# Minibinder design against a DUF985 domain-containing protein

The target was a DUF985 domain-containing protein from Actinomycetes.

Target sequence: MTGIRRPATAEALDLQPHPEGGWYRETWRGEVTFRPPGYDGERATATAIYFLLTPGEESRWHVVRSAELWLWHGGGPLRLLLGGDGEQPDTRNPTELVLGTDLAAGQRPQAVVPPGVWQAARPAGDGEALVSCVVSPGFDFTDFRLLPEGNNGKAGNE

Starting minibinder: GYRGLTRRQRRQLRRARAAAVNWIALIVRQAENPRQARRSFRSLMRQVRRQLRSAGLSEENIEEALRELEEIFEEELQ

Co-folded model of the target and the binder:
């Protein structure tokens, strides 16, 4: 067991490690469910988590079937990377967004990752960043896929 | 083993199990100690149960799936 020590903010908010990296806890799951087209079964209309990244941590390249809204709450700015909707993320030249409140610097306190678009994130500065992530249709662990270790997004060898 | 699954349910179970196994490996690797690992695992099992119930699996089939995943989790903790 080579785990990471739980940061003070994660302890205060009762967060646990996320498989993508960072710390999270589901804070809301909509009681209304439906059967969205293209999904395997029912989903909540939306779900929300707290998500925390501390210096040196990252949200690894991953993709979710549903759209994901990132909402910045505090700490330092957060760099969010979008890698397109292919079989692999475009890790060489991703679209970059900075979450935070320095509007003059181009930061914005929220961003939407479109359905099926690869995403990654890391703190943009020396401090931790705390956000909420809202997923709609609601999050299901089967709709989530991480980029495998050692896979650099290389197009298949054909 | 599993009884009375439709083709759709078999596919959903297979996908859920594969995803859960990947999550278990990450949970164990990232946990600070066994207590944190078990907490994360219990959270995952609630998600698995929710998904399989939504897919219409019987409680008997759901419990079999959870038992199998627990065996994998305990092996990973060693």
């Amino acid at each position: 067991m080579t785990g990471i020590r739980r940061p003070a903010t994660a302890e205060a908010l009762d967060l646990q490690p996320h498989p993508e990296g960072g710390w999270y806890r589901e804070t809301w799951r909509g009681e209304v469910t439906f059967r969205p087209p293209g999904y395997d079964g029912e989903r909540a209309t939306a779900t929300a988590i707290y998500f925390l990244l501390t210096p040196g941590e990252e949200s690894r390249w991953h993709v979710v079937r549903s759209a994901e809204l990132w909402l910045w709450h505090g700490g330092g700015p957060l760099r969010l990377l979008l890698g397109g909707d292919g079989e692999q993320p475009d890790t060489r030249n991703p679209t970059e967004l900075v979450l935070g409140t320095d509007l003059a610097a181009g930061q914005r306190p929220q961003a939407v990752v479109p359905p099926g678009v690869w995403q990654a994130a890391r703190p943009a500065g020396d401090g931790e960043a705390l956000v909420s992530c809202v997923v709609s249709p609601g999050f299901d662990f089967t709709d989530f896929r991480l980029l495998p270790e050692g896979n650099n997004g290389k197009a298949g060898n054909e | 083993g599993y009884r009375g699954l439709t083709r759709r349910q078999r596919r959903q179970l297979r996908r859920a199990r594969a995803a859960a196994v990947n999550w278990i490996a990450l949970i164990v690797r990232q946990a600070e100690n066994p207590r944190q690992a078990r907490r994360s695992f219990r959270s995952l099992m609630r998600q698995v149960r929710r998904q399989l119930r939504s897919a219409g699996l019987s409680e008997e089939n759901i419990e079999e799936a959870l038992r199998e995943l627990e065996e994998i989790f305990e092996e990973e903790l060693q």

All structures and binding outcomes here are computed predictions, with no experimental measurements behind them.

## Gln47His

Binder Gln47, in helix 2, rested against target Phe141. The predicted binding call for Gln47His was a large loss. The variant could not be placed reliably on the target, leaving the cause unclear, and the starting design remained the baseline.

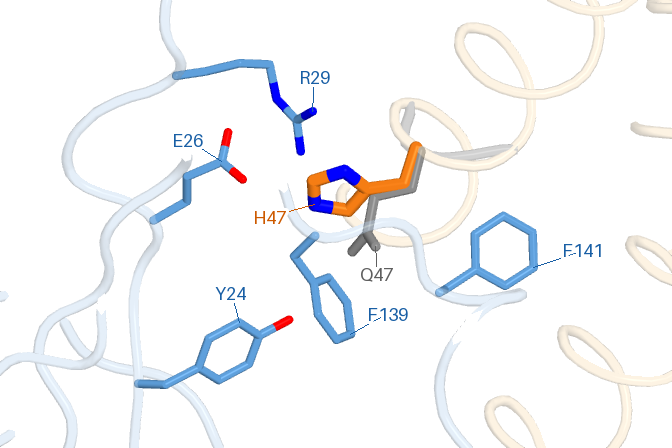
Gln47His overlaid on the earlier pose, with the old side chain gray, the new one orange and target residues, including Tyr24 and Phe141, blue. Here and below, any dashes link polar atoms that lie close in one sampled model; a bond that most other predictions lack is treated as absent in the text.

## Gln12Arg

Binder Gln12, in helix 1, lay against target Asp40. Model output for Gln12Arg showed essentially unaltered binding, and the change was dropped. Arginine added a salt bridge and a hydrogen bond to Asp40, but its approach to target Arg35 may have offset them.

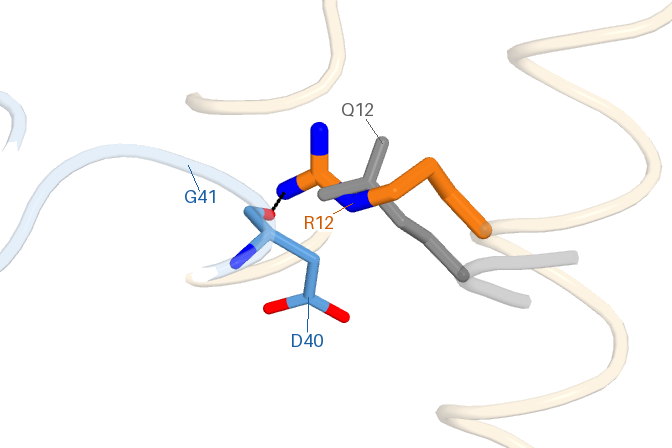
Gln12Arg beside target Asp40 and Gly41.

## Gln30Arg

At the end of helix 1, binder Gln30 hydrogen-bonded to the target backbone at Ile4, His18 and Pro19. The computed verdict on Gln30Arg was improved binding, making it the baseline. Arginine bonded to the backbone of target His18 and Gly22 and lay along Pro17 and Gly21; that added packing may have helped.

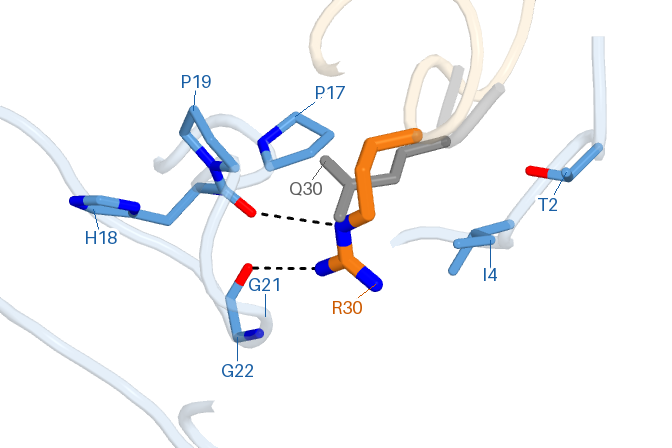
Gln30Arg near target Pro17, His18, Gly21 and Gly22.

## Leu26Val and Glu32Ser

Binder Leu26, in helix 1, touched target Pro19 and Leu146, while loop residue Glu32 met target Ile4 and Arg5. The binder bearing Leu26Val and Glu32Ser was predicted to fall far below the baseline. Valine retained only Pro19, and serine hardly reached the target. Shortening either side chain could have cost useful packing.

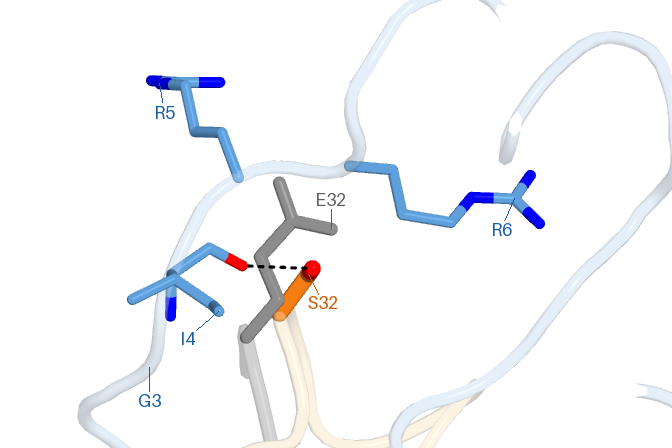
Glu32Ser beside target Ile4, Arg5 and Arg6.

## Ala19Ser, Arg30Leu and Arg39Leu

In binder helix 1, Ala19 touched target Phe141 and Thr142, and Arg30 engaged the stretch around His18. In helix 2, Arg39 paired with target Asp14. The predicted call for Ala19Ser, Arg30Leu and Arg39Leu together was a large loss. No dependable bound arrangement emerged. Leucine cannot replace arginine's polar bonds, although no single change could be blamed.

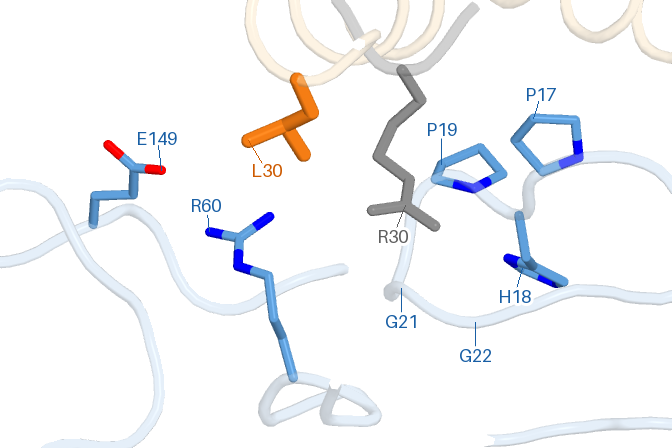
Arg30Leu near target Pro17, His18 and Gly22.

## Gln51Ser

Binder Gln51, in helix 2, hydrogen-bonded to target Thr142. Modelling of Gln51Ser indicated improved binding, and it joined Arg30 in the baseline. Serine bonded to target Asp140 and touched Phe141, while binder Ser54 gained packing and a backbone bond with target Glu42. The smaller side chain probably let the helix settle more comfortably.

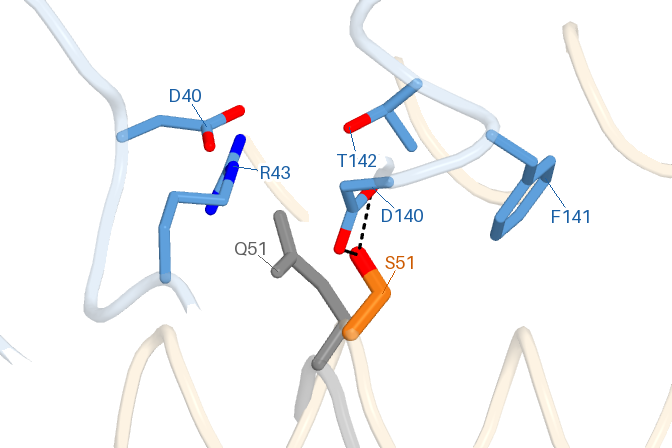
Gln51Ser beside target Asp140, Phe141 and Thr142.

## Gln47His and Ser54Gly

In binder helix 2, Gln47 now only grazed target Tyr24, Phe139 and Phe141, while Ser54 engaged target Glu42. The computed verdict on Gln47His with Ser54Gly was reduced binding. Histidine leaned on Phe141; glycine kept the backbone bond to Glu42 but lost the packing. This variant alone could not separate their effects.

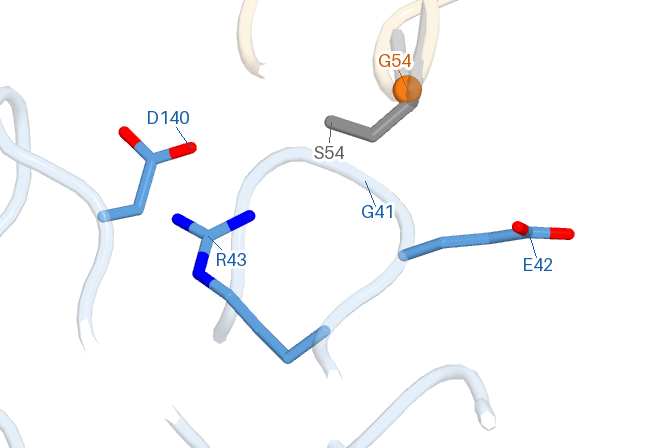
Ser54Gly, from the paired change, near target Glu42 and Arg43.

## Ser54Gly

Binder Ser54, which lay against target Glu42, was next changed alone. The binder bearing Ser54Gly was predicted to perform like the baseline, which kept serine. The backbone bond survived, suggesting that the side chain was dispensable and that His47 had driven the preceding loss.

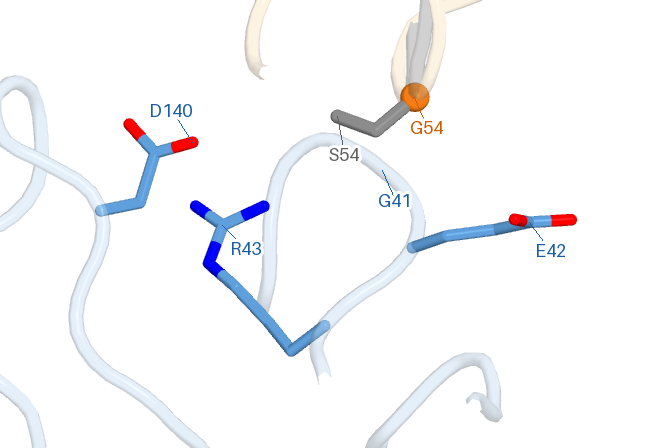
Ser54Gly beside target Gly41, Glu42 and Arg43.

## Ala31Tyr

Binder Ala31, in the loop after helix 1, shared a backbone hydrogen bond with target Gly3. The predicted call for Ala31Tyr was a large loss. Tyrosine reached target Pro17, but the Gly3 bond disappeared, as did a salt bridge between binder Arg29 and target Glu149. The bulky ring likely disturbed a close backbone fit.

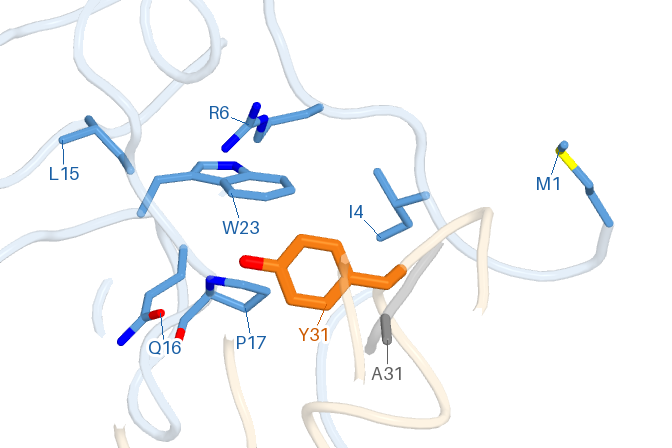
Ala31Tyr among target Ile4, Gln16 and Pro17.

## Arg30Gln, Val48Ile and Ala55Arg

Binder Arg30 lay along target Pro17 and Gly21. In helix 2, Val48 touched target Phe141 and Ala55 scarcely reached Asp40. Model output for Arg30Gln, Val48Ile and Ala55Arg showed improved binding, and all three entered the baseline.

The restored glutamine bonded to the backbone of target His18 and Pro19, and isoleucine stayed on Phe141. Arg55 formed salt bridges with target Asp40 and Asp140 and a hydrogen bond to Thr142, despite nearby target Arg43. Reaching this acidic patch plausibly helped, but its contribution was not isolated.

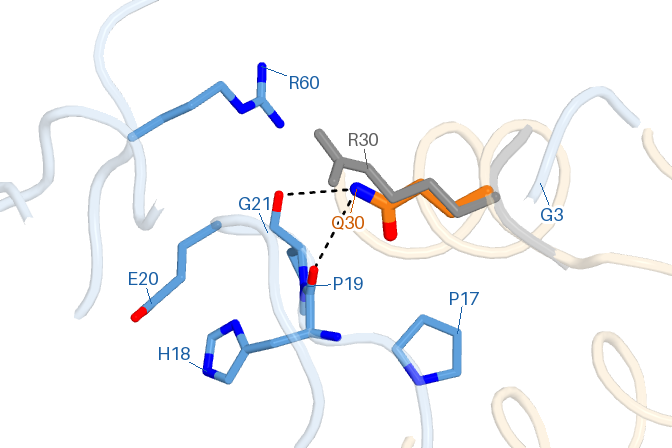
Arg30Gln near target Pro17, His18 and Pro19.

## Gln30Leu and Gln36Tyr

Binder Gln30 bonded to the backbone of target His18 and Pro19, while Gln36, in helix 2, touched Pro17. The computed verdict on Gln30Leu with Gln36Tyr was sharply reduced binding. Leucine merely rested on Pro19, and tyrosine spread across target Ile4, Arg6 and Pro17. Binder Arg29 also lost its bonds to target Thr2. Extra packing apparently could not replace the hydrogen bonds.

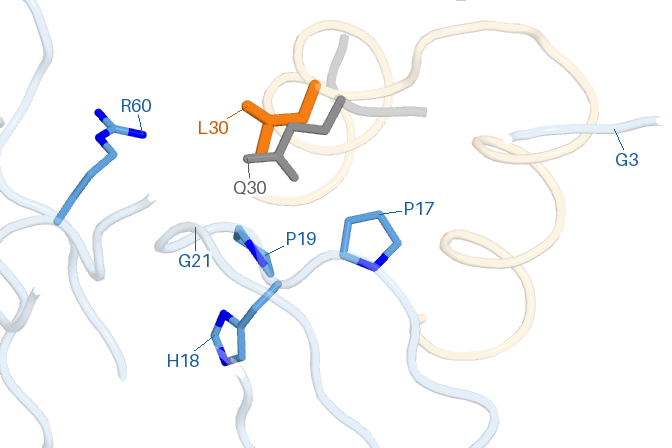
Gln30Leu beside target His18 and Pro19.

## Ile48Val and Arg55Ile

Binder Ile48 touched target Phe141, and Arg55 bridged target Asp40 and Asp140. The binder bearing Ile48Val and Arg55Ile roughly matched the baseline in prediction and was not adopted. Valine still met Phe141, and Ile55 lay against Asp40. The salt bridges therefore seemed replaceable, perhaps by simple surface contact.

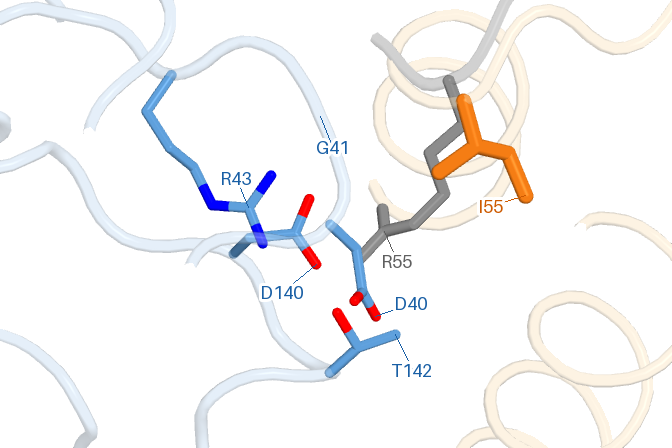
Arg55Ile near target Asp40, Asp140 and Thr142.

## Ser40Ala

Binder Ser40, in helix 2, only brushed target Gln16 and Pro17. The predicted call for Ser40Ala was a loss. Alanine made no consistent target contact. Serine had hydrogen-bonded to Gln16 in some earlier baselines, so its hydroxyl may have mattered more than its faint contacts implied.

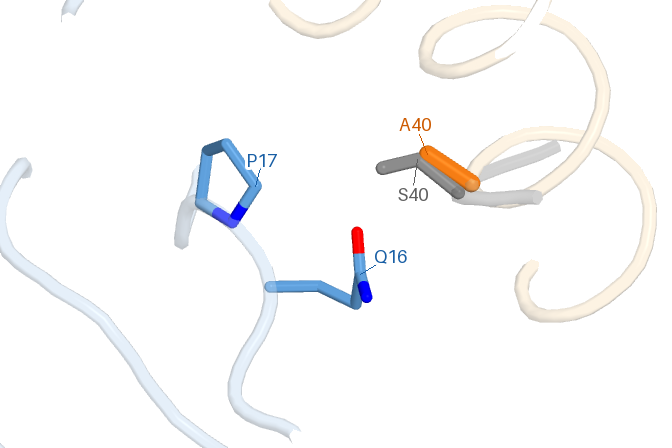
Ser40Ala beside target Gln16 and Pro17.

## Leu44Phe and Ile48Val

In binder helix 2, Leu44 scarcely reached target Phe141, while Ile48 sat against it. Modelling of Leu44Phe with Ile48Val indicated improved binding, and both were carried forward. Both new residues contacted Phe141, and binder Ser40 regained its bond to target Gln16. Packing between aromatic rings was a likely contributor, although Phe44 was never introduced alone.

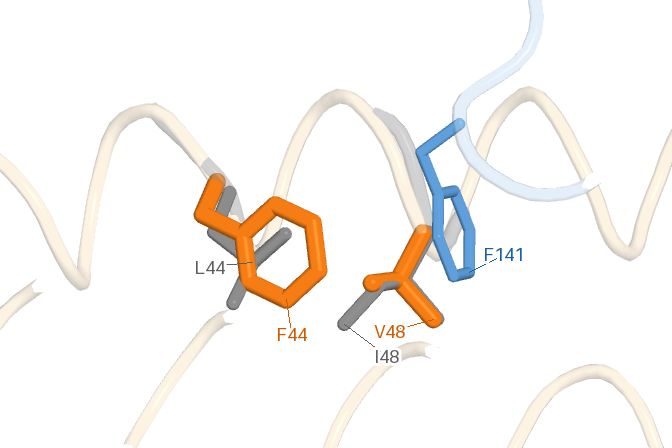
Leu44Phe and Ile48Val around target Phe141.

## Phe44Gln and Ser51Tyr

Binder Phe44 and Ser51 both touched target Phe141, with serine also bonding to Asp140. The computed verdict on Phe44Gln with Ser51Tyr was greatly reduced binding. The complex could not be modelled with confidence. Lost nonpolar packing at position 44, crowding at 51, or both could have been responsible.

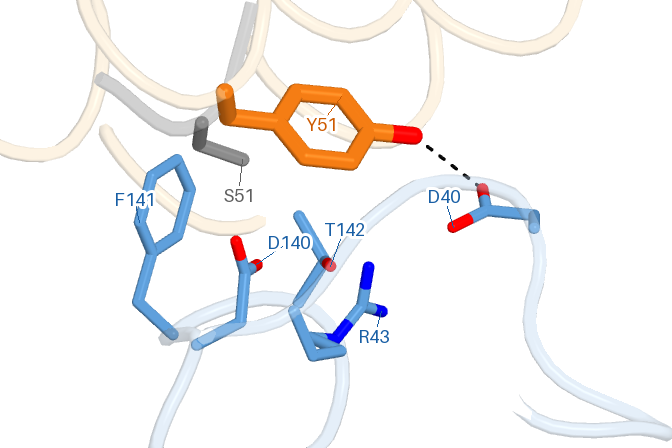
Ser51Tyr near target Asp140, Phe141 and Thr142.

## Glu32Pro

Binder loop residue Glu32 rested on target Ile4 and Arg5. The binder bearing Glu32Pro was predicted to perform like the baseline, so glutamate stayed. Proline traded that packing for a backbone bond to target Gly3, and neighboring backbone bonds shifted along the target's N-terminus. This segment apparently allowed more than one pairing.

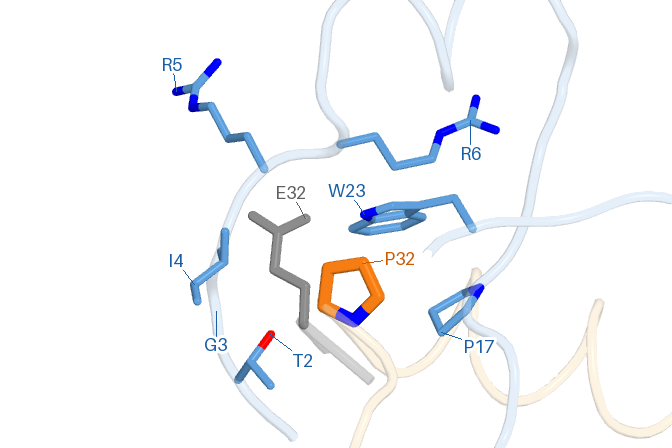
Glu32Pro beside target Gly3, Ile4 and Arg5.

## Glu32Ala and Arg55Ile

Binder Glu32 met target Ile4 and Arg5, while Arg55 engaged target Asp40, Asp140 and Thr142. The predicted call for Glu32Ala with Arg55Ile was no appreciable change, and neither was kept. Alanine retained Ile4 and isoleucine retained Asp40. Binder Arg15 gained a salt bridge to Asp40, possibly compensating for those removed.

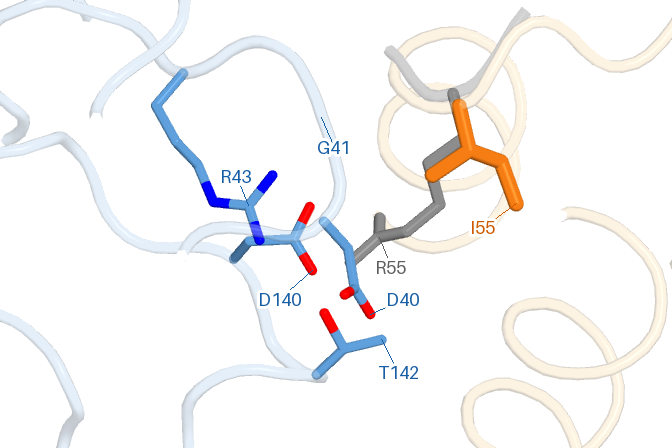
Arg55Ile among target Asp40, Arg43 and Asp140.

## Arg39Lys, Phe44Glu and Leu77Glu

Binder Arg39 paired with target Asp14, Phe44 touched target Phe141, and Leu77, in helix 3, grazed target Met1. Model output for Arg39Lys, Phe44Glu and Leu77Glu showed severely impaired binding. Lysine preserved the salt bridge, Glu77 had no stable contact, and Glu44 left Phe141 for a hydrogen bond to target Tyr24. Replacing aromatic packing with a charge was a plausible but unisolated cause.

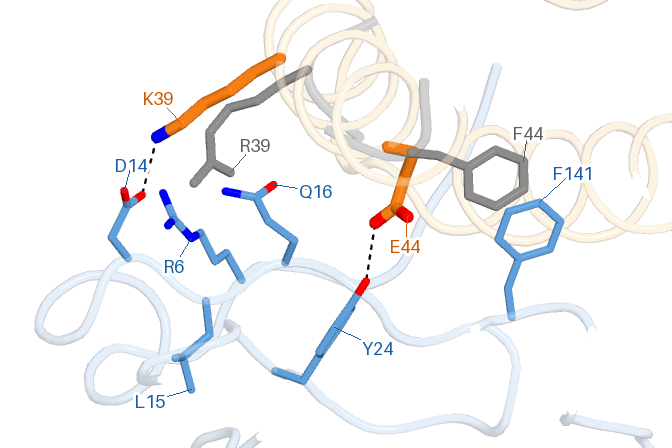
Arg39Lys and Phe44Glu near target Asp14, Tyr24 and Phe141.

## Val28Ile, Pro34Arg and Ser51Gln

Binder Val28, in helix 1, grazed target Met1, and Pro34, in helix 2, rested on it. Binder Ser51 engaged target Asp140 and Phe141. The computed verdict on Val28Ile, Pro34Arg and Ser51Gln was reduced binding. The Met1 contacts persisted, and glutamine kept serine's partners while adding target Arg29. Contacts elsewhere were both gained and lost, offering no clear explanation.

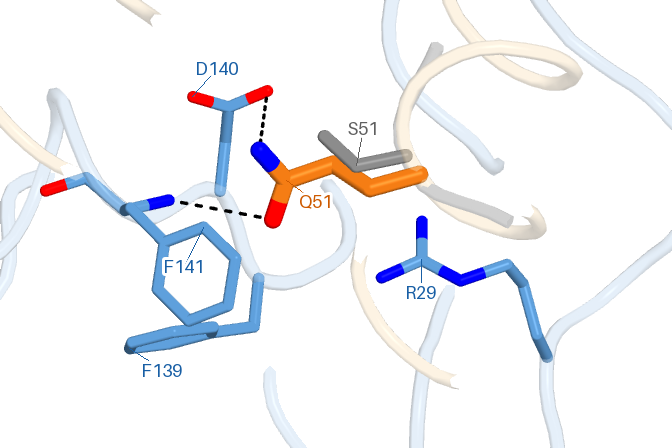
Ser51Gln near target Arg29, Asp140 and Phe141, with the old binder overlaid on the new pose.

## The design with Leu44Phe, Gln51Ser and Ala55Arg

The best design was the baseline established by Leu44Phe with Ile48Val. Positions 30 and 48 had returned to their starting residues, leaving three net changes. Its predicted binding was far better than the start's, with a confidently modelled interface.

Final sequence: GYRGLTRRQRRQLRRARAAAVNWIALIVRQAENPRQARRSFRSFMRQVRRSLRSRGLSEENIEEALRELEEIFEEELQ

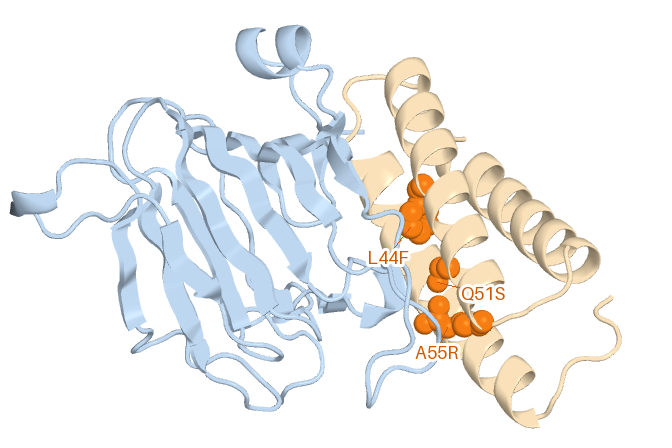
The final complex, with the target pale blue, the binder pale orange and the side chains from Leu44Phe, Gln51Ser and Ala55Arg as orange spheres.

## What the predictions favored

The predictions favored a nonpolar surround for target Phe141, supplied by binder Ala19, Ala20, Trp23, Phe44 and Val48. Beside it, they preferred a small hydrogen-bonding serine at binder position 51, facing target Asp140. At binder position 55, arginine and isoleucine both reached target Asp40 and gave comparable designs, so charge did not appear essential.

Near the target's N-terminus, the favored binders carried glutamine or arginine at position 30, able to hydrogen-bond to the backbone around target His18. They also kept a small Ala31 and the Ser40 hydroxyl facing target Gln16. Binder position 54 tolerated glycine, and position 32 tolerated proline or alanine.

The predictions argued against His47, Tyr31 and Ala40 in the binder. Less certainly, because these came with other changes, they also disfavored leucine at 30, glutamine or glutamate at 44, tyrosine at 51, and Val26 paired with Ser32.